Scientist: The target is an Enterobacteriaceae antitoxin Xre/MbcA/ParS toxin-binding domain-containing protein: MIQTIRDSVLSKEEGEKIIRFLRVMSAAVEYFGNKAKAKEWLDKPSRALSYKKPIELISSESGAQTVLNLIGRMSYGVYS

The starting antibody Fv, with heavy (HC) and light (LC) chains each numbered sequentially: VH: EVQLQQSGAELVRPGALVKLSCKASGFDFTFYAIHWVKQRPEQGLELIGWIYPGKGRTIYDPKFQDKASITADTSSNTAYLQLSSLTSEDTAVYYCARDEEYVIDYWGQGTTLTVSS VL: DIKMTQSPSSMSASLGESVTITCKASRDVNNYLSWYQQKPWKSPKTLIYYASDLADGVPSRFSGSGSGQDYSLTISSLESDDTATYYCLQTDSVPFTFGSGTKLELK

A model of the two together, with the target as the first chain:
Amino acid sequence: MIQTIRDSVLSKEEGEKIIRFLRVMSAAVEYFGNKAKAKEWLDKPSRALSYKKPIELISSESGAQTVLNLIGRMSYGVYS
Amino acid sequence: EVQLQQSGAELVRPGALVKLSCKASGFDFTFYAIHWVKQRPEQGLELIGWIYPGKGRTIYDPKFQDKASITADTSSNTAYLQLSSLTSEDTAVYYCARDEEYVIDYWGQGTTLTVSS
Amino acid sequence: DIKMTQSPSSMSASLGESVTITCKASRDVNNYLSWYQQKPWKSPKTLIYYASDLADGVPSRFSGSGSGQDYSLTISSLESDDTATYYCLQTDSVPFTFGSGTKLELK
Repeated sequence: MIQTIRDSVLSKEEGEKIIRFLRVMSAAVEYFGNKAKAKEWLDKPSRALSYKKPIELISSESGAQTVLNLIGRMSYGVYS
Repeated sequence: EVQLQQSGAELVRPGALVKLSCKASGFDFTFYAIHWVKQRPEQGLELIGWIYPGKGRTIYDPKFQDKASITADTSSNTAYLQLSSLTSEDTAVYYCARDEEYVIDYWGQGTTLTVSS
Repeated sequence: DIKMTQSPSSMSASLGESVTITCKASRDVNNYLSWYQQKPWKSPKTLIYYASDLADGVPSRFSGSGSGQDYSLTISSLESDDTATYYCLQTDSVPFTFGSGTKLELK
């Protein structure tokens, strides 16, 4: 339920986690080309994340930014 | 186990075009980028470029931009390197290699290309 | 392009010795530095990634260190099987670039 606001009041914390998940998921779908592959990757231990799962890191803003930086690097590399 | 099985040796004439293949097995081909690496006799390693999973976007080292074309066929789990307008400078061993999150962790056995006049 | 200066270009050492191979980048590569072993007539094998992380199945006598522009591969307790050419690779910036290699021979 990553895009739906519930009838019940979401806490600020819950809302922030959903937004972070949506941003990471969007970036991963762009890289892998489909949603199923992106979801599978999020649940896979990542060598670049010290074998933590990307889904585990996105519970915080700094963790989500780390995952977004990883996807960005995977997609383009860093020039300069 | 993880394998990248490359096509056999090629002997071609200058000016020709050749297409080398790299067949993956033992892993989900659609999760990984595939790199191509050139090694001339008695020389070091040079990255040619790579192809990303998903949409198949490619990145090339600028010096190979007009020489190389990298493609993949997800239905056969095979990546390809096409080299055009061959010269003696293209005589080399060509490796494919798997990239997992900035780490090249598995390499194919290499394909020897000889361009003879 | 980032230039990777690898030294020495070749070396000889005895069984049981410890050797260090260095790789200097023309700018900071932020620990996106890996080390490969290539034996004659074989494809490269990954030893170290992210500057210091040991790849699966690689003996602990191989170790990587460094940061910024300066990185090292150390091989302790040399064995005859370590005769090979060693390469570094930076994957911080496109195009990714290899060092020129270090040829290690056992006496």

Colleague: Every structure and binding outcome here is predicted from a model, not measured.

Scientist: HC Gly54 grazes target Tyr31, Phe32 and Gly33, while HC Tyr102 packs and hydrogen-bonds against target Leu70, Arg73 and Met74. Are HC Gly54Ala and Tyr102Gly likely to make the binder stickier?

Colleague: No, likely about unchanged, so the parent sequence stays. HC Gly102 loses those contacts, but new hydrogen bonds to target Glu30 and Arg73 may compensate.

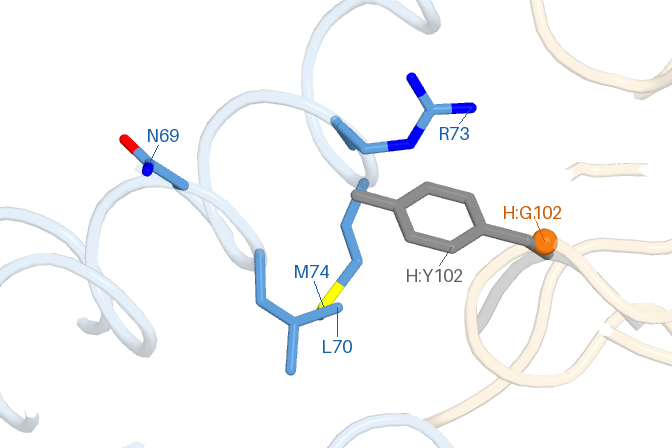
HC Tyr102Gly beside target Leu70, Arg73 and Met74, with the old side chain gray, the new orange and target residues blue. Here and below, any dashes link polar atoms that lie close in one sampled model; some don't hold up in repeat predictions, and the text doesn't count them.

Scientist: HC Glu100 salt-bridges target Arg47. Would HC Glu100Asp with Tyr102Phe be a gain or a loss?

Colleague: A large predicted gain, giving a new parent sequence. HC Asp100 keeps the bridge and adds packing, while HC Phe102 rests on target Arg73 and Met74. The shorter acid may fit more snugly, though either substitution could be responsible.

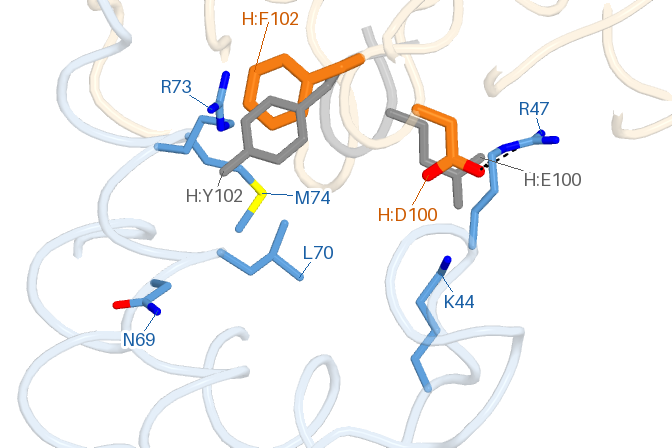
HC Glu100Asp and Tyr102Phe near target Arg47, Arg73 and Met74.

Scientist: HC Phe31 nestles among target Phe32, Lys37, Glu40, Trp41 and Lys44; LC Ser93 touches target Ser80. Is binding preserved, improved or reduced following HC Phe31Tyr and LC Ser93Gly?

Colleague: Sharply reduced, in the prediction. HC Tyr31 packs against only target Phe32 and Trp41, and LC Gly93 leaves target Ser80. The added hydroxyl may fit poorly.

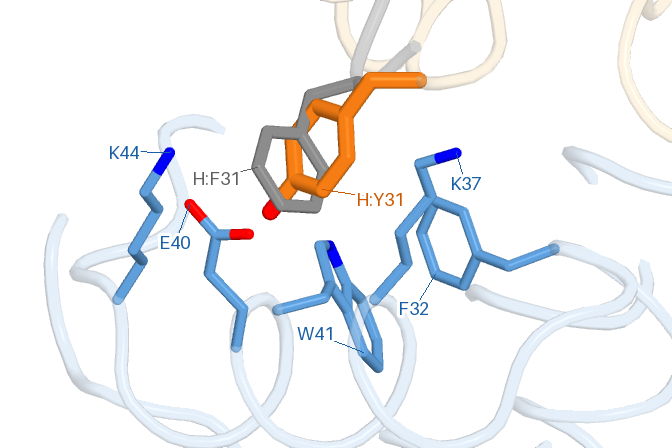
HC Phe31Tyr among target Phe32, Lys37, Glu40, Trp41 and Lys44.

Scientist: LC Arg27 also touches target Ser80. If I combine HC Phe31Tyr with LC Arg27Val and Ser93Val, does binding go down?

Colleague: Yes, predicted binding drops. LC Val27 loses contact, although LC Val93 reaches target Tyr79 and Ser80. HC Tyr31 again misses target Lys37 and Lys44, which casts suspicion on it.

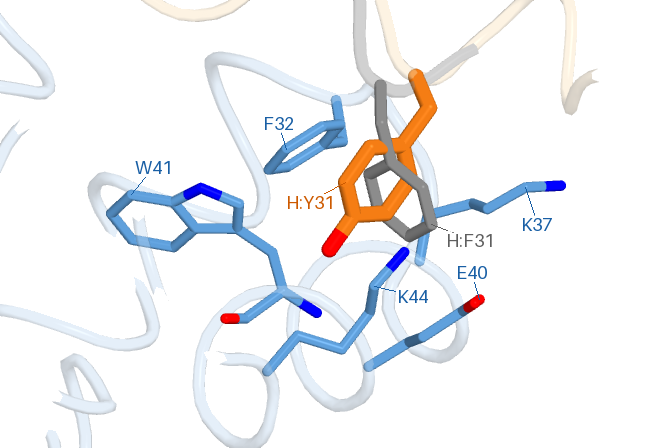
HC Phe31Tyr with target Phe32, Glu40, Trp41 and neighboring lysines.

Scientist: HC Ala33 has no steady contact, HC Tyr52 touches target Tyr31 and Met74, and HC Arg57 meets target Ser75 and Tyr76. I need to at least match the parent sequence. Do HC Ala33Val, Tyr52Phe and Arg57Lys clear that bar?

Colleague: Yes, they are predicted to surpass it, and are carried forward. HC Phe52 packs on target Tyr31, Phe32 and Val78, HC Lys57 on target Val78 and Tyr79, and HC Val33 brushes the same patch. Better hydrophobic coverage probably helps.

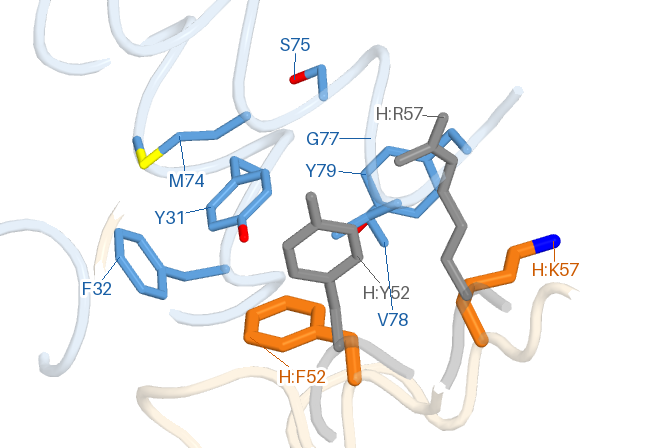
HC Tyr52Phe and Arg57Lys near target Tyr31, Phe32, Val78 and Tyr79.

Scientist: HC Thr30 grazes target Lys37, and HC Val103 leans on target Arg47. Are HC Thr30Glu and Val103Lys likely to make it stickier?

Colleague: No, likely far less sticky. The model cannot place this candidate reliably, so its contacts are unknown. Lysine beside target Arg47 could be repulsive.

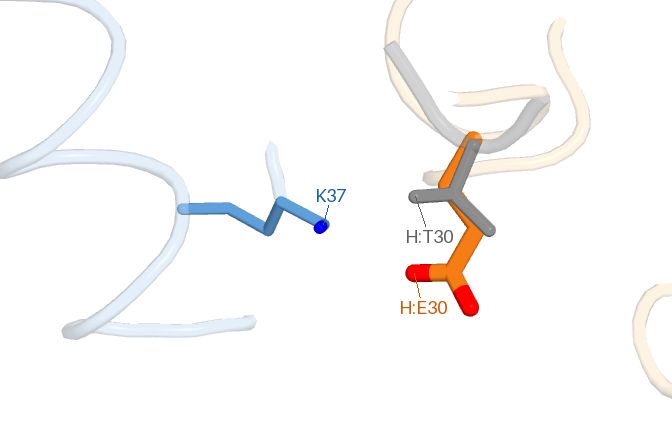
HC Thr30Glu near target Lys37, overlaid on the parent sequence's pose.

Scientist: HC Asp28 salt-bridges target Lys37 near Glu40, and LC Tyr50 covers target Arg47 and Ala48. Would HC Asp28Arg with LC Tyr50Met be a gain or a loss?

Colleague: A large predicted loss, again with an uncertain binding position. Reversing the charge and removing the ring could both hurt, but that is conjecture.

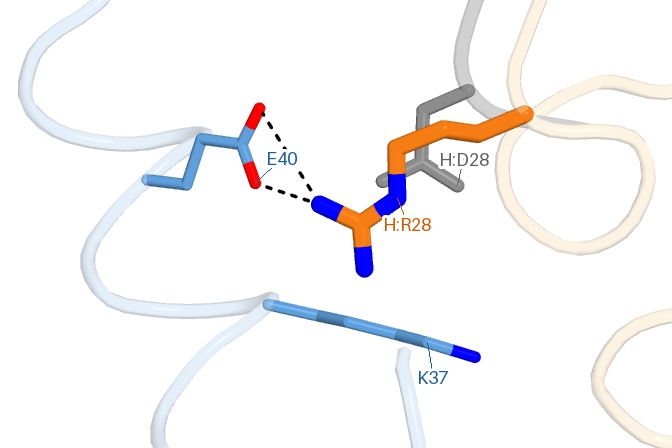
HC Asp28Arg near target Lys37 and Glu40.

Scientist: LC Asp92 holds target Arg73 through a salt bridge and a backbone hydrogen bond, and HC Gly54 skims target Phe32. What happens to binding following HC Gly54Ala and LC Asp92Asn?

Colleague: It is predicted to improve, making this the parent sequence. LC Asn92 hydrogen-bonds to target Arg73 through side chain and backbone, so charge seems dispensable there. HC Ala54 still only skims, and the contacts don't explain the gain.

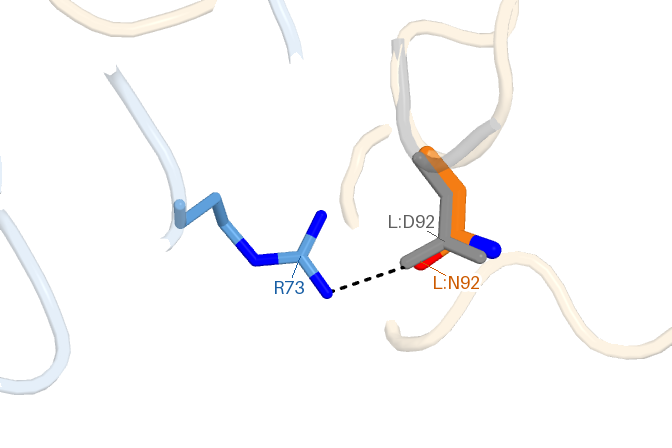
LC Asp92Asn beside target Arg73.

Scientist: HC Val103 and LC Tyr50 both press against target Arg47. If I introduce HC Val103Asp and LC Tyr50Glu, does binding go down?

Colleague: Yes, it is expected to drop. Neither acid forms a salt bridge, and HC Asp100 loses its own. Extra negative charge apparently cannot replace the packing.

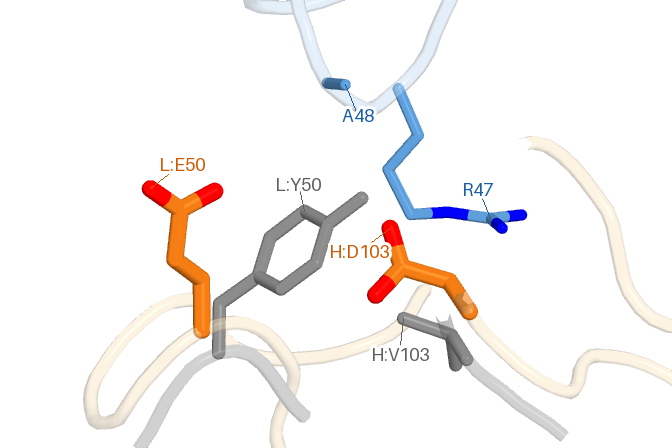
HC Val103Asp and LC Tyr50Glu near target Arg47 and Ala48.

Scientist: HC Lys55 touches target Glu30, Phe32, Gly33 and Tyr79, HC Ile59 packs on target Val78 and Ser80, and LC Phe96 has no steady contact. Does a candidate with HC Lys55Arg, HC Ile59Asn and LC Phe96Tyr at least match the parent sequence?

Colleague: Yes, it is predicted to surpass it, and replaces it. HC Arg55 keeps those contacts and adds packing on target Tyr79, plausibly through its flat guanidinium group. HC Asn59 makes only glancing contact and LC Tyr96 none, so credit is uncertain.

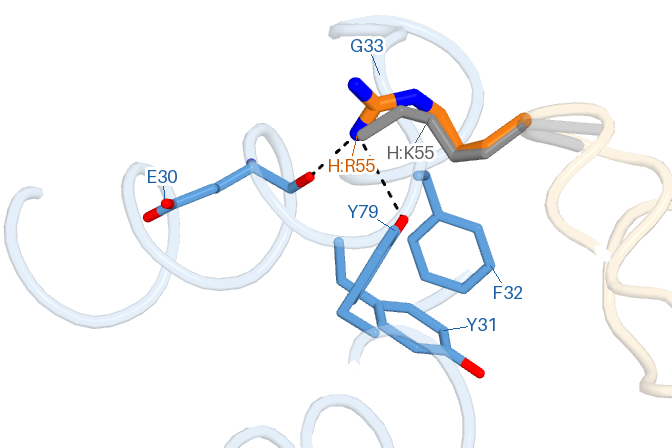
HC Lys55Arg among target Glu30, Phe32, Gly33 and Tyr79.

Scientist: HC Ala54 skims target Phe32, and HC Asn59 skims target Gly77, Val78 and Ser80. Are HC Ala54Arg and Asn59Leu likely to make it stickier?

Colleague: No, likely much less sticky. HC Arg54 reaches target Phe32, Asn34 and Lys37, while HC Leu59 adds little. HC Thr30 loses its hydrogen bond to that lysine, perhaps disturbed by the new positive charge.

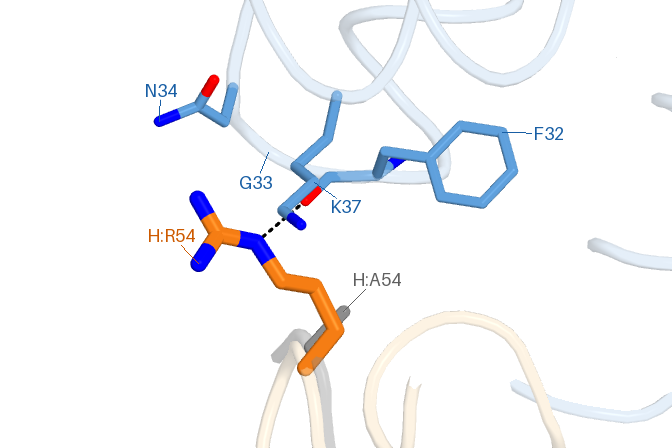
HC Ala54Arg near target Phe32, Asn34 and Lys37.

Scientist: HC Glu101 hydrogen-bonds to target Ser46 and the backbone of Arg47 and Ala48, and HC Asp105 salt-bridges that arginine. Would HC Glu101Val with Asp105Asn be a gain or a loss?

Colleague: A large predicted loss. HC Val101 merely packs on target Ala48, and HC Asn105 loses the bridge. This target loop seems to need carboxylate partners.

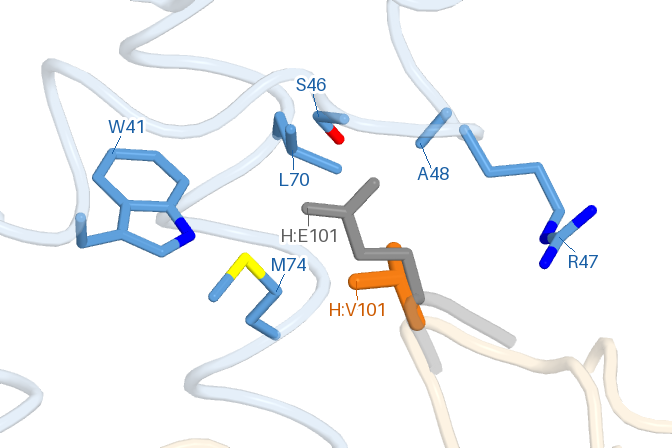
HC Glu101Val near target Ser46, Arg47 and Ala48.

Scientist: HC Val33 brushes target Tyr31 and Val78, and HC Phe52 packs on both and on target Phe32. With HC Glu101 bonded as before, is binding preserved, improved or reduced following HC Val33Leu, Phe52Leu and Glu101Leu?

Colleague: Reduced, the model predicts. HC Leu33 packs on target Val78, but HC Leu52 loses target Phe32. HC Leu101 touches target Ser46, Ala48 and Met74 without hydrogen bonds, probably a poor trade.

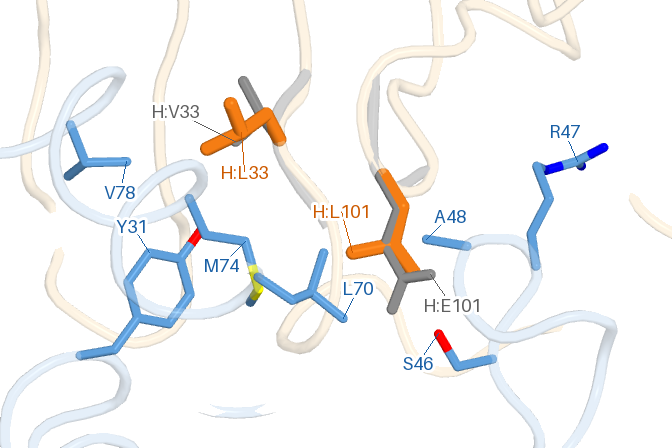
HC Val33Leu and Glu101Leu near target Val78, Ser46, Ala48 and Met74.

Scientist: HC Asp100 bridges to target Arg47, and HC Asn59 sits lightly by target Val78. If I introduce HC Asn59Tyr and Asp100Tyr, does binding go down?

Colleague: Yes, predicted binding falls steeply. HC Tyr59 makes no steady contact, and HC Tyr100 only grazes target Trp41 and Lys44 through Arg47. The lost salt bridge probably contributes.

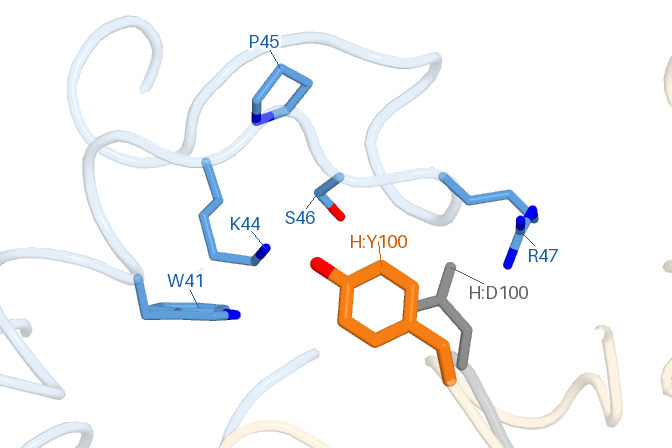
HC Asp100Tyr near target Trp41, Lys44 and Arg47.

Scientist: Framework residue LC Tyr49 packs on target Arg47 and hydrogen-bonds to target Tyr51, while HC Ala54 grazes target Phe32. Do LC Tyr49Glu and HC Ala54Tyr at least equal the parent sequence?

Colleague: Yes, they roughly match it in the prediction, so it stays. LC Glu49 salt-bridges target Arg47, and HC Tyr54 packs on target Phe32, Asn34 and Lys37. Lost contacts, including LC Asn92's backbone bond to target Arg73, may offset these.

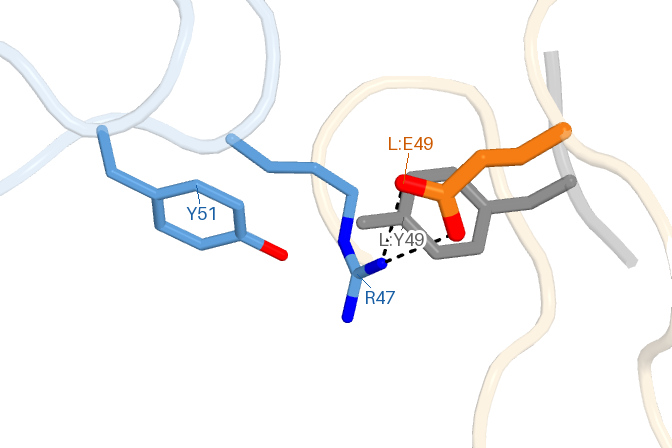
LC Tyr49Glu beside target Arg47 and Tyr51.

Scientist: Which design comes out best?

Colleague: The one carrying HC Ala33Val, Tyr52Phe, Gly54Ala, Lys55Arg, Arg57Lys, Ile59Asn, Glu100Asp and Tyr102Phe, plus LC Asp92Asn and Phe96Tyr. It is predicted to bind far better than the start, with a confidently modeled interface: VH: EVQLQQSGAELVRPGALVKLSCKASGFDFTFYVIHWVKQRPEQGLELIGWIFPARGKTNYDPKFQDKASITADTSSNTAYLQLSSLTSEDTAVYYCARDDEFVIDYWGQGTTLTVSS VL: DIKMTQSPSSMSASLGESVTITCKASRDVNNYLSWYQQKPWKSPKTLIYYASDLADGVPSRFSGSGSGQDYSLTISSLESDDTATYYCLQTNSVPYTFGSGTKLELK

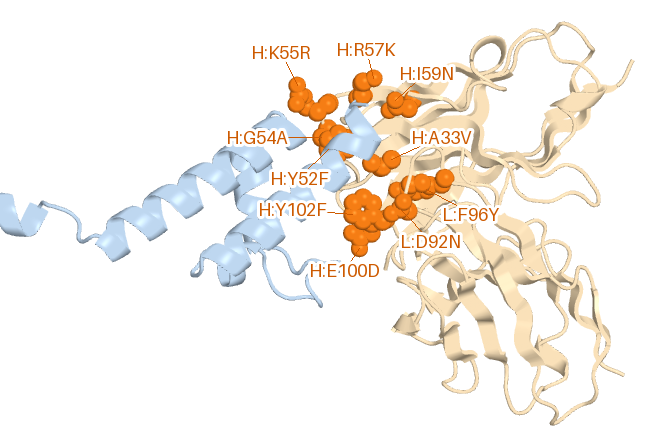
The final complex, target pale blue and binder pale orange, with substituted side chains as orange spheres.

Scientist: What does this target want from a binder?

Colleague: The predictions favor acids at HC positions 100, 101 and 105 for the target's Ser46 to Ala48 loop, with HC Val103 and LC Tyr50 packing on its arginine. They favor phenylalanine at HC positions 31, 52 and 102 against the target's helices, HC Asp28 facing target Lys37, HC Arg55 on target Tyr79, and LC Asn92 bonding to target Arg73.

They disfavor tyrosine at HC position 31, positive charges near target Lys37 or Arg47, hydrophobic replacements for the HC loop acids, and extra acids at HC position 103 and LC position 50. Every candidate combines substitutions, so each single-position preference remains an inference.